A helical minibinder against the delta subunit of ATP synthase

The starting design was a minibinder of 67 residues in four helices, lying with its first three against a mostly helical face of ATP synthase subunit delta from Pseudomonadota. All the structures and binding effects described here were computed, and none was measured at the bench.

The target sequence, possibly a single domain of the subunit: MAELASIARPYAQAVFELAKDSGHYGPWSEALEFLATVAADKDMAALFSNPRVSRQQAADIVIELLGEGVGDEPKNLVRLLAQNRRLQALSAILKQYELLRAEAERTIRAELESALPISDEEQRRIAGALKTRLGREVELVVTTNRELVGGAVIRAGDLVIDGSIRARLERLAAAVSA

The starting binder sequence: QSIEVLLYDLLGPERMERFERKLERKFPRPGRRFEAMFEFARAVRETDEDPEELRERFMDAVDAEDR

Here is the predicted structure of the unmutated complex.
């Protein structure tokens, strides 16, 4: 119900950040799909709620089922959920993770380096222009780089828009020689 | 008590078999320890041997191969 969704949200967000940082969403989807299937099985759910089954035993059972080919991070998630008696949240965690993954995969990360701070309004305008140009949702990450004499540099995938003063001088030099 | 014996004690062989089939149908290529756990459950069903001693034979063989 809504309570499981609220419990699941911080876990789903944490898993999403791990997947985003590694750049590997797929392996996490596979692990979570397996875990959610185990936790949703009625016999396993009853077992995990059984007072004779300790939190450690519940974790160990699920980790054994995951097997040797699964890395430490999904196993650590299982240990954390079992310790908090939240294995039943795995289905909601999967659902929320897949929503975050789908949005991220429709989204391109654009890095903006600027000599001067960029206001929120300017950031929204730049992100909108990039969205139009790239045809994808844009997550704009802004840093101030005082080594830029002036202007800004945008990097998004293979796209580089270099509006720095160094780049402007280079384009001017090329235009004179052409 | 090992988790394999605990699982068998609480579910029994029929529920373990149904659970195994559910997972195998949905997830190909289960690991060696996964397979050994359910082979152990089938063997316990067919013998009067002490379940922990039987479990050790199935799981120790897998652990030795993984080393």
């Amino acid at each position: 119900m809504a309570e499981l969704a609220s419990i699941a949200r911080p876990y789903a967000q944490a898993v999403f950040e791990l997947a985003k940082d590694s750049g590997h969403y797929g392996p996490w989807s596979e692990a979570l799909e397996f875990l959610a299937t185990v936790a949703a099985d009625k016999d396993m759910a009853a077992l995990f709620s059984n007072p004779r089954v300790s939190r450690q035993q519940a974790a160990d059972i699920v980790i054994e089922l995951l097997g040797e080919g699964v890395g430490d991070e999904p196993k650590n998630l299982v240990r954390l959920l079992a310790q908090n008696r939240r294995l039943q949240a795995l289905s909601a965690i999967l659902k929320q993770y897949e929503l975050l993954r789908a949005e991220a995969e429709r989204t391109i990360r654009a890095e903006l380096e600027s000599a001067l701070p960029i206001s929120d309004e300017e950031q929204r305008r730049i992100a909108g222009a990039l969205k139009t140009r790239l045809g994808r949702e844009v997550e704009l990450v802004v840093t101030t780089n005082r080594e830029l004499v002036g202007g800004a540099v945008i990097r998004a995938g293979d796209l580089v828009i270099d509006g720095s003063i160094r780049a402007r001088l280079e384009r001017l030099a090329a235009a004179v020689s052409a | 008590q090992s988790i394999e014996v605990l699982l068998y004690d609480l579910l029994g062989p029929e529920r373990m078999e149904r659970f195994e089939r559910k997972l195998e149908r949905k997830f190909p290529r289960p690991g060696r320890r996964f397979e050994a756990m359910f082979e152990f459950a089938r063997a316990v069903r067919e013998t009067d041997e002490d379940p922990e001693e039987l479990r050790e034979r199935f799981m120790d063989a897998v652990d030795a191969e993984d080393r």

The middle of the interface was hydrophobic. Binder L7, L10 and L11 covered target M44 and L47, binder F19, L23 and F27 lay over the area around target F34 and V38, and the binder's own F34, M37 and F38 gathered on target L65. The rim was acidic, with target D43, D41, E33 and E64 forming salt bridges to binder R15, K22, K26 and R33, respectively. Each candidate carried one or two swaps in the binder and was compared with the baseline, the best design up to that point.

The first candidate was R18W/F19Y, in helix 2. R18 only grazed target D43, while F19 sat against target V38, D41, M44 and L65. From the calculation, one would expect this variant to bind far more weakly than the baseline. It yielded no trustworthy bound structure. Burying a tyrosine hydroxyl in a largely greasy site may have been costly, but the bulky tryptophan could share the blame.

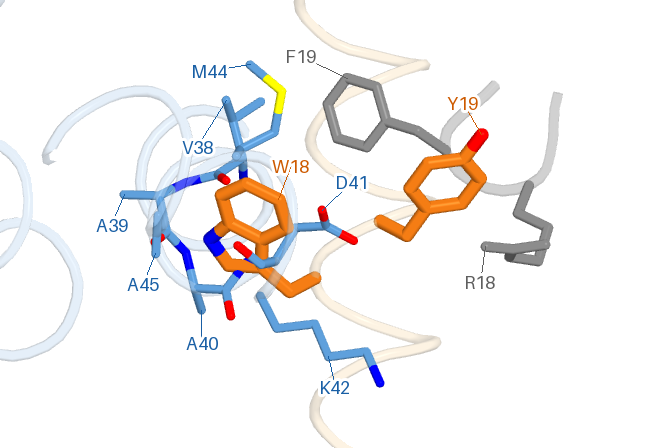
R18W/F19Y laid onto the baseline pose near target V38, D41 and M44, with old side chains in gray, new ones in orange and target residues in blue. Throughout, dashed lines are the polar contacts of just the one model drawn; the text counts only contacts that most of the models share.

R18K/R33L changed the same peripheral arginine along with R33 in helix 3, which leaned on target E64 and formed a salt bridge with it. Checked in silico, the pair looked like a major downgrade, and the binder could not be placed with confidence. Since lysine kept the charge at position 18, I suspected the loss of the E64 pairing, although this candidate could not separate the swaps.

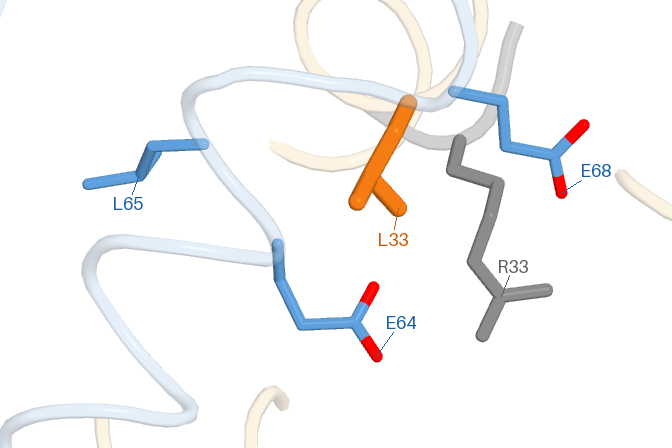
R33L beside target E64, L65 and E68.

I3P replaced an isoleucine near the start of helix 1 that rested on target D60, I61 and E64. Set against the baseline, its predicted binding was far inferior. There was no reliable pose to explain why. Proline offers a shorter side chain and a more restricted backbone, and this particular interface may have had little margin for either change.

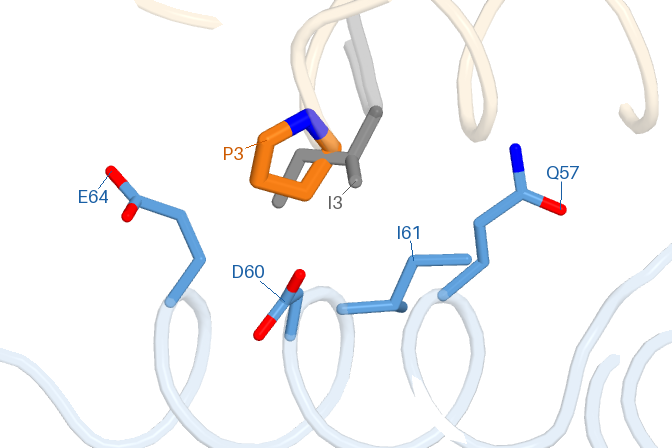
I3P with target Q57, D60, I61 and E64.

K22E reversed the charge of the helix 2 lysine that paired with target D41. In the model, it appeared to impair binding severely, leaving no convincing complex. The likely trouble was that the swap went beyond removing an attraction and set a carboxylate beside an aspartate, on a surface that was already acidic.

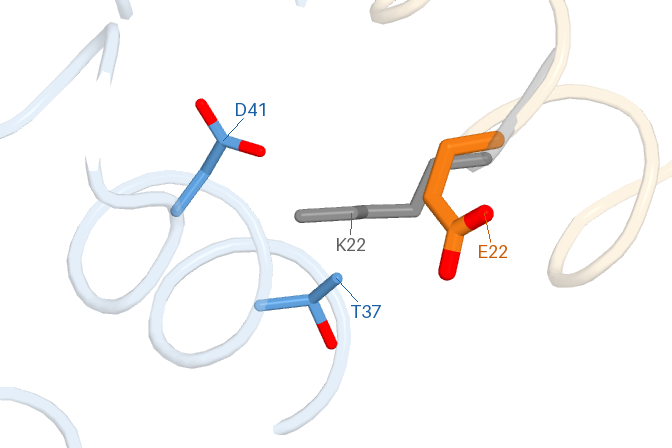
K22E next to target T37 and D41.

E4A took away a helix 1 glutamate that lay close to target E64. One would expect this candidate to bind much more tightly than the baseline. The alanine made no lasting contact of its own. Elsewhere, binder R33 eased its packing against target E64, and binder D66 came to rest on target E68, with a hydrogen bond to its backbone. Relief of the repulsion between the glutamates was the simplest explanation. The E4A design became the baseline.

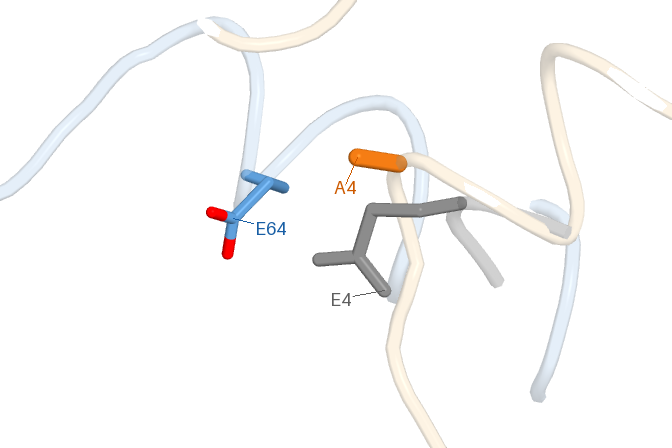
E4A and target E64.

In L10K/M59Y, the helix 1 leucine had lain against target L47, and the helix 4 methionine had just brushed target E64. On computation, this looked like a downgrade. Both new side chains kept much the same contacts, and binder D66 reached target G69, but binder R33 lost a hydrogen bond it had been making to the backbone of target E64. A lysine probably made a poorer neighbor for a leucine, though the tyrosine's part was not separable.

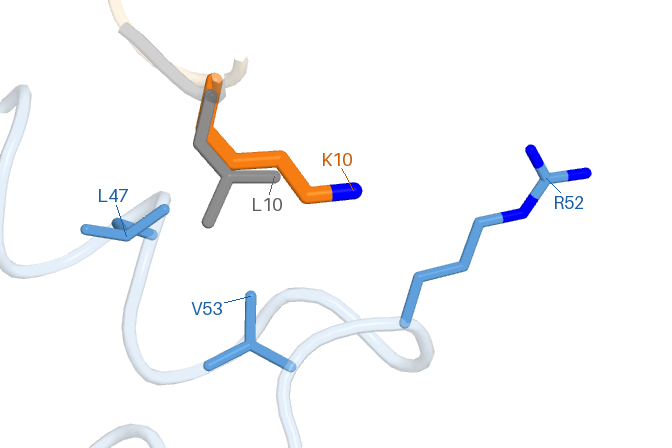
L10K among target L47, R52 and V53.

R15G removed the helix 2 side chain that lay along target D43 and formed a salt bridge with it. Measured only by prediction against the baseline, its binding was inferior. Glycine scarcely reached the aspartate, while binder F19 picked up target L65 and binder K22 settled against target D41. In this background, those additions apparently did not cover the lost ion pair, or perhaps the loosening of the helix by glycine.

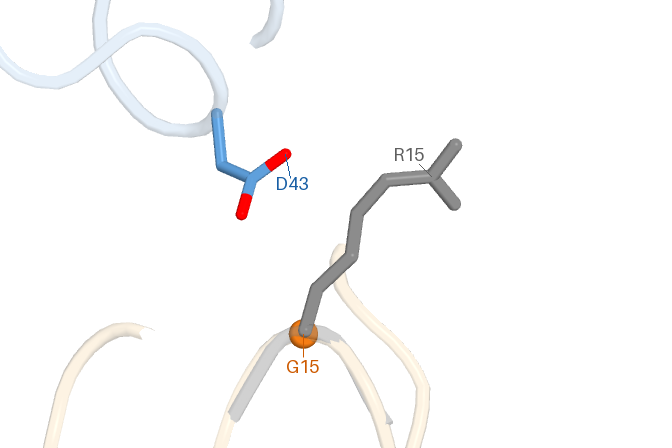
R15G opposite target D43.

R33L then came up alone. In this baseline, the arginine held target E64 by both a salt bridge and a backbone hydrogen bond, and it also touched target G67. The swap appeared to impair predicted binding greatly. Leucine found no stable partner, binder K22 came off target T37, and binder M37 came off target L65, although binder R29 gained a hydrogen bond to the backbone of target L66. The site seemed to need arginine's reach and polar tip, which supported my suspicion about R18K/R33L.

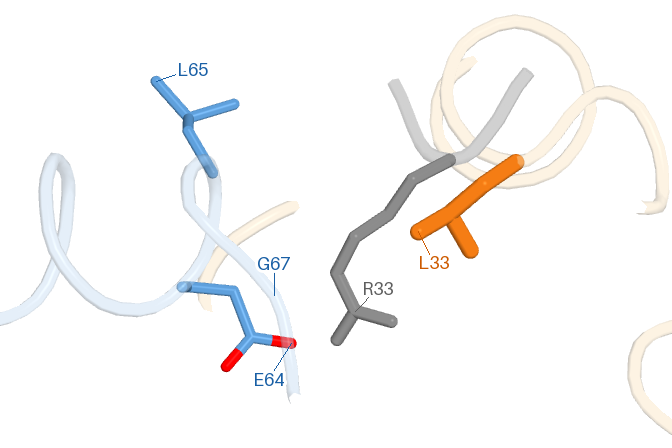
R33L with target E64, L65 and G67.

L23V shortened a helix 2 leucine that sat on the ring of target F34. One would expect far weaker binding from this variant than from the baseline. Valine only skimmed the ring, and no other contact changed. Being hydrophobic was apparently not enough without leucine's length, and valine's poorer fit to a helix may have added to the cost.

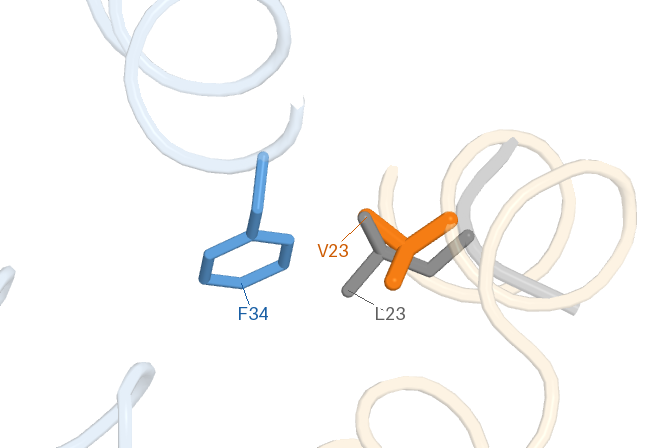
L23V facing target F34.

L7W/L23Q changed that same leucine together with L7 in helix 1, which nestled against target M44 and I61. In silico, the combination looked like a steep downgrade, with no dependable pose. Tryptophan may have been too large for its slot, and glutamine would have offered a polar amide to target F34. Either could have been enough.

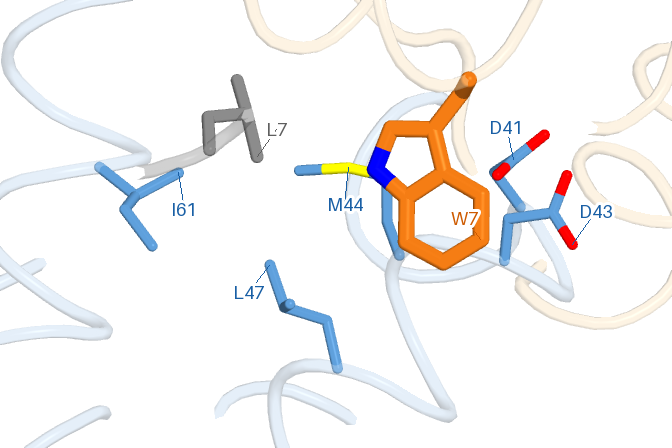
L7W laid onto the baseline pose near target M44, L47 and I61.

R15L/F27V replaced the arginine paired with target D43 and the phenylalanine, in the loop after helix 2, that covered target E33, F34 and T37. Compared with the baseline, its computed binding was far inferior. No credible complex emerged, so I could only infer that giving up a salt bridge and a broad aromatic contact together was too much, without knowing the share of each.

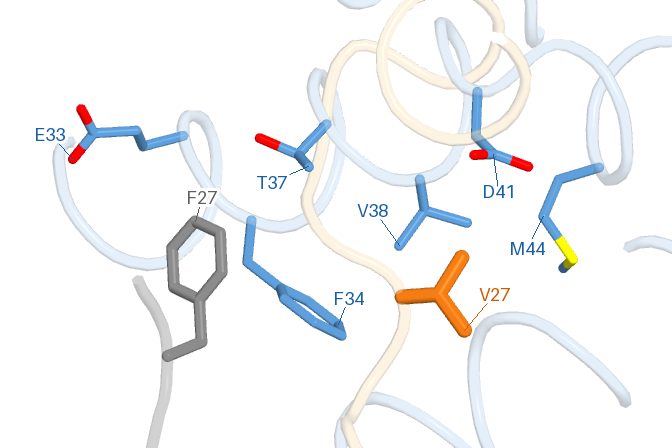
F27V laid onto the baseline pose near target E33, F34 and T37.

L6Y put an aromatic ring in place of a helix 1 leucine that touched target Q57. It appeared to have essentially no effect on predicted binding. The tyrosine kept that contact, added a hydrogen bond to the glutamine and reached target I61. A hydrogen bond at the edge of an interface often just replaces one to water, which may be why it bought so little. The baseline kept its leucine.

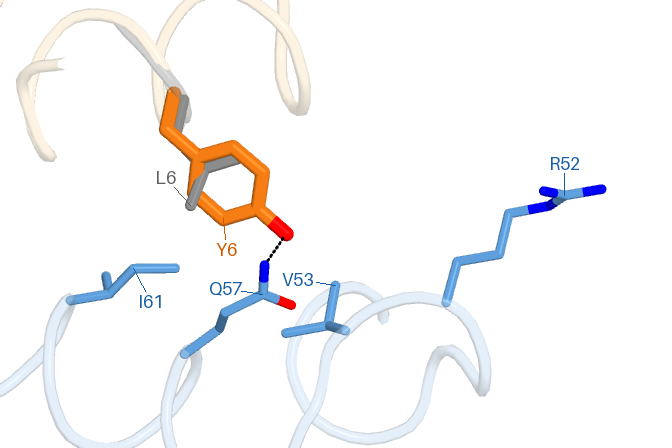
L6Y with target R52, V53, Q57 and I61.

I3H/M59S altered the isoleucine lying on target D60, I61 and E64 and the methionine at the fringe of that same glutamate. One would expect it to bind much more weakly than the baseline. Histidine kept target D60 and I61 but let go of E64, and serine made no persistent contact. Binder R33 lost its salt bridge and hydrogen bond to target E64, and binder D66 lost its hydrogen bond to target E68. That unraveling probably explained the result, whichever swap began it.

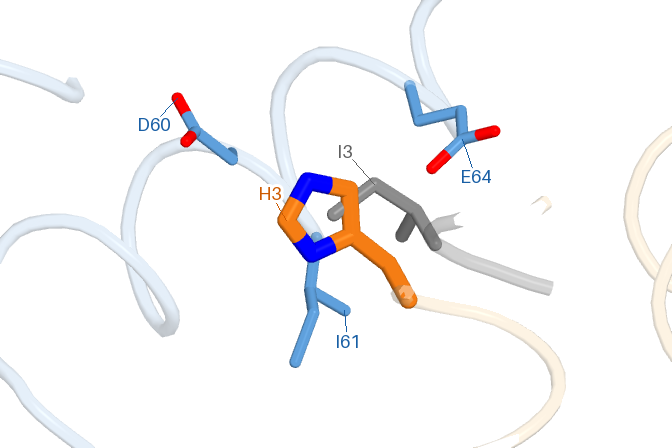
I3H against target D60, I61 and E64.

I3P/K22L changed the same isoleucine along with the lysine that rested on target T37 and paired with target D41. Checked computationally, it looked like an upgrade. Proline kept the isoleucine's partners, while the leucine hardly reached the lysine's. Binder L6 gained target I61, and new salt bridges joined binder R18 to target D41 and binder R55 to target E64. Both swaps joined E4A in the baseline.

Neither swap could be credited alone, but the earlier I3P result evidently depended on context, since the proline now had both A4 and L22 for company. The lysine also seemed dispensable with R18 taking over its partner, which suggested that K22E had suffered at least partly from its added negative charge.

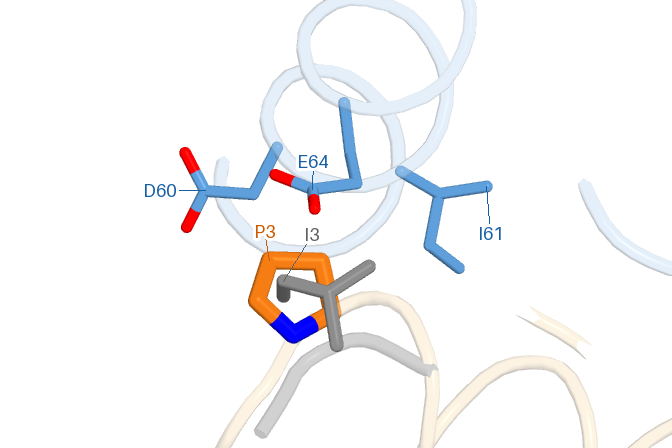
I3P against target D60, I61 and E64.

L23S put a small polar side chain where the leucine met target F34. Set beside the new baseline, its predicted binding was far inferior, and its position on the target was uncertain. Together with the valine and glutamine candidates, this argued that position 23 needed a nonpolar side chain long enough to cover the ring.

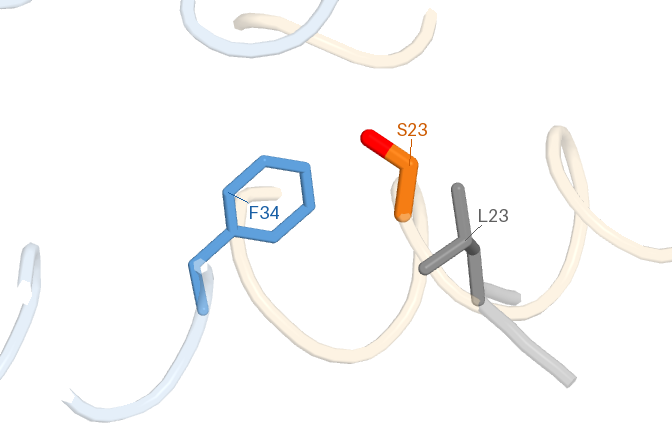
L23S facing target F34.

M37K introduced a charge at a helix 3 methionine that lay across target E64 and L65. It appeared to impair modelled binding badly. Lysine left the leucine and engaged the glutamate through a salt bridge and a backbone hydrogen bond, just the interactions that binder R33 lost. Binder F19 and F38 closed on target L65, and binder F34 met target F34. I read this as lysine displacing an existing partner for no net gain, while bringing a charge to the edge of the hydrophobic core.

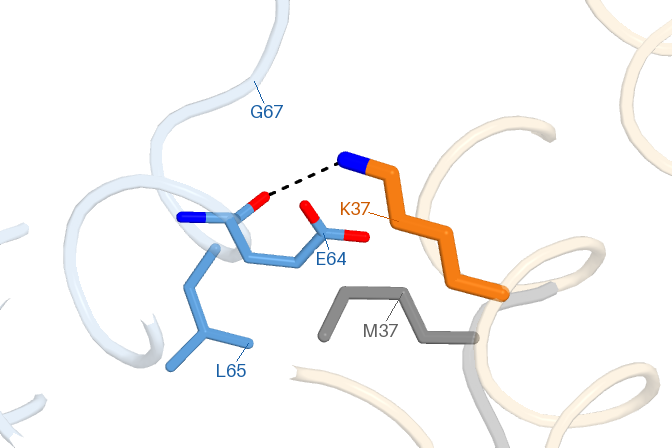
M37K with target E64, L65 and G67.

R15G returned on the I3P/E4A/K22L baseline, where the arginine still formed its salt bridge with target D43. This time one would expect the variant to bind about as tightly as the baseline. Glycine again made only glancing contact and binder F19 again gained target L65, while binder L11 lost target L47. Perhaps the newer bridges from binder R18 and R55 made this one less important, though the contacts did not settle that. R15 stayed.

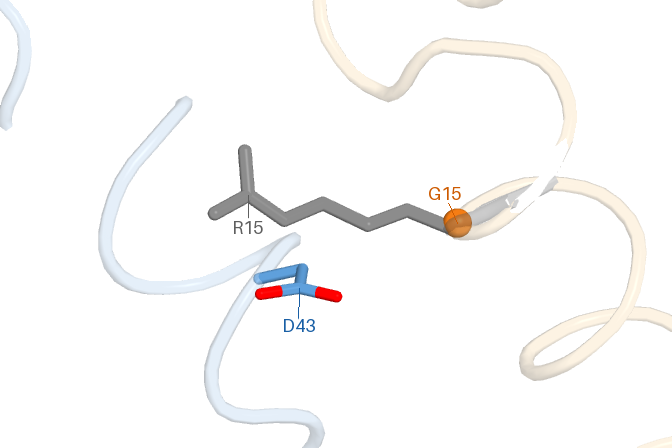
R15G near target D43.

P30W replaced a proline at the start of helix 3 that touched target F34. Examined in silico, it looked like an upgrade over the baseline. Tryptophan kept that contact and extended to target L66, both lying against it and hydrogen bonding to its backbone, while binder D66 gained target G69. The indole probably suited this spot because it combined a broad nonpolar face with a hydrogen bond donor. The swap was kept.

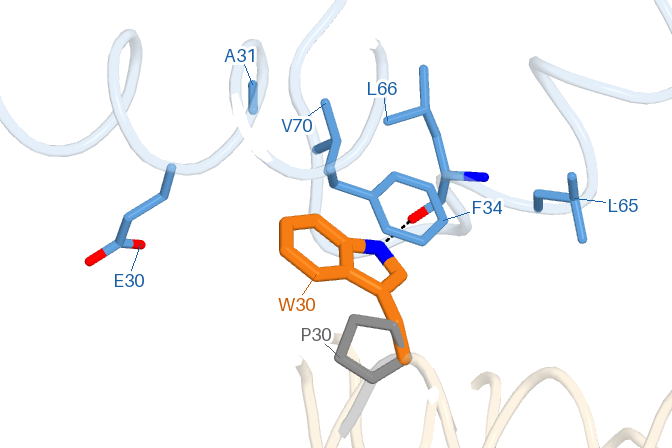
P30W among target E30, A31, F34, L65, L66 and V70.

The best design overall was therefore I3P/E4A/K22L/P30W, which had a confidently modelled interface and was predicted to bind far better than the starting design.

Its sequence: QSPAVLLYDLLGPERMERFERLLERKFPRWGRRFEAMFEFARAVRETDEDPEELRERFMDAVDAEDR

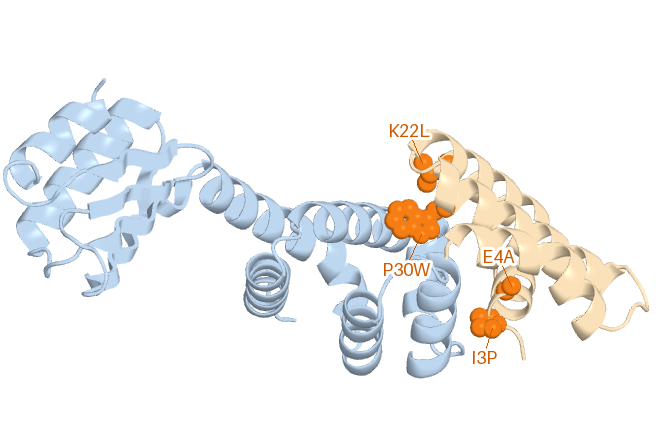
The whole final complex, with the target in pale blue, the binder in pale orange and the I3P/E4A/K22L/P30W side chains as orange spheres.

Against this target, the predictions favored a closely fitted hydrophobic center. Target F34 was best served by leucine at binder position 23, phenylalanine at 27 and tryptophan at 30. Binder L7, L10, L11 and F19 covered the patch around target V38, M44 and L47, and binder F34 and M37 covered target L65. Shortening position 23, making it polar or putting a charge at 37 was costly, and candidates that altered 7, 10, 19 or 27 also fell back, though always alongside a second swap. The edge was more forgiving: position 6 took leucine or tyrosine, and position 3 took proline in a suitable background.

Around that center, the predictions favored keeping binder carboxylates away from target E64 and D41, with a neutral residue such as alanine at position 4 and no glutamate at 22. They strongly favored arginine at 33, holding both the side chain and the backbone of target E64 without a competing lysine nearby. Binder R15, R18 and R55 supplied further salt bridges to the acidic rim, although the worth of such a bridge, as R15 showed, could depend on the rest of the interface.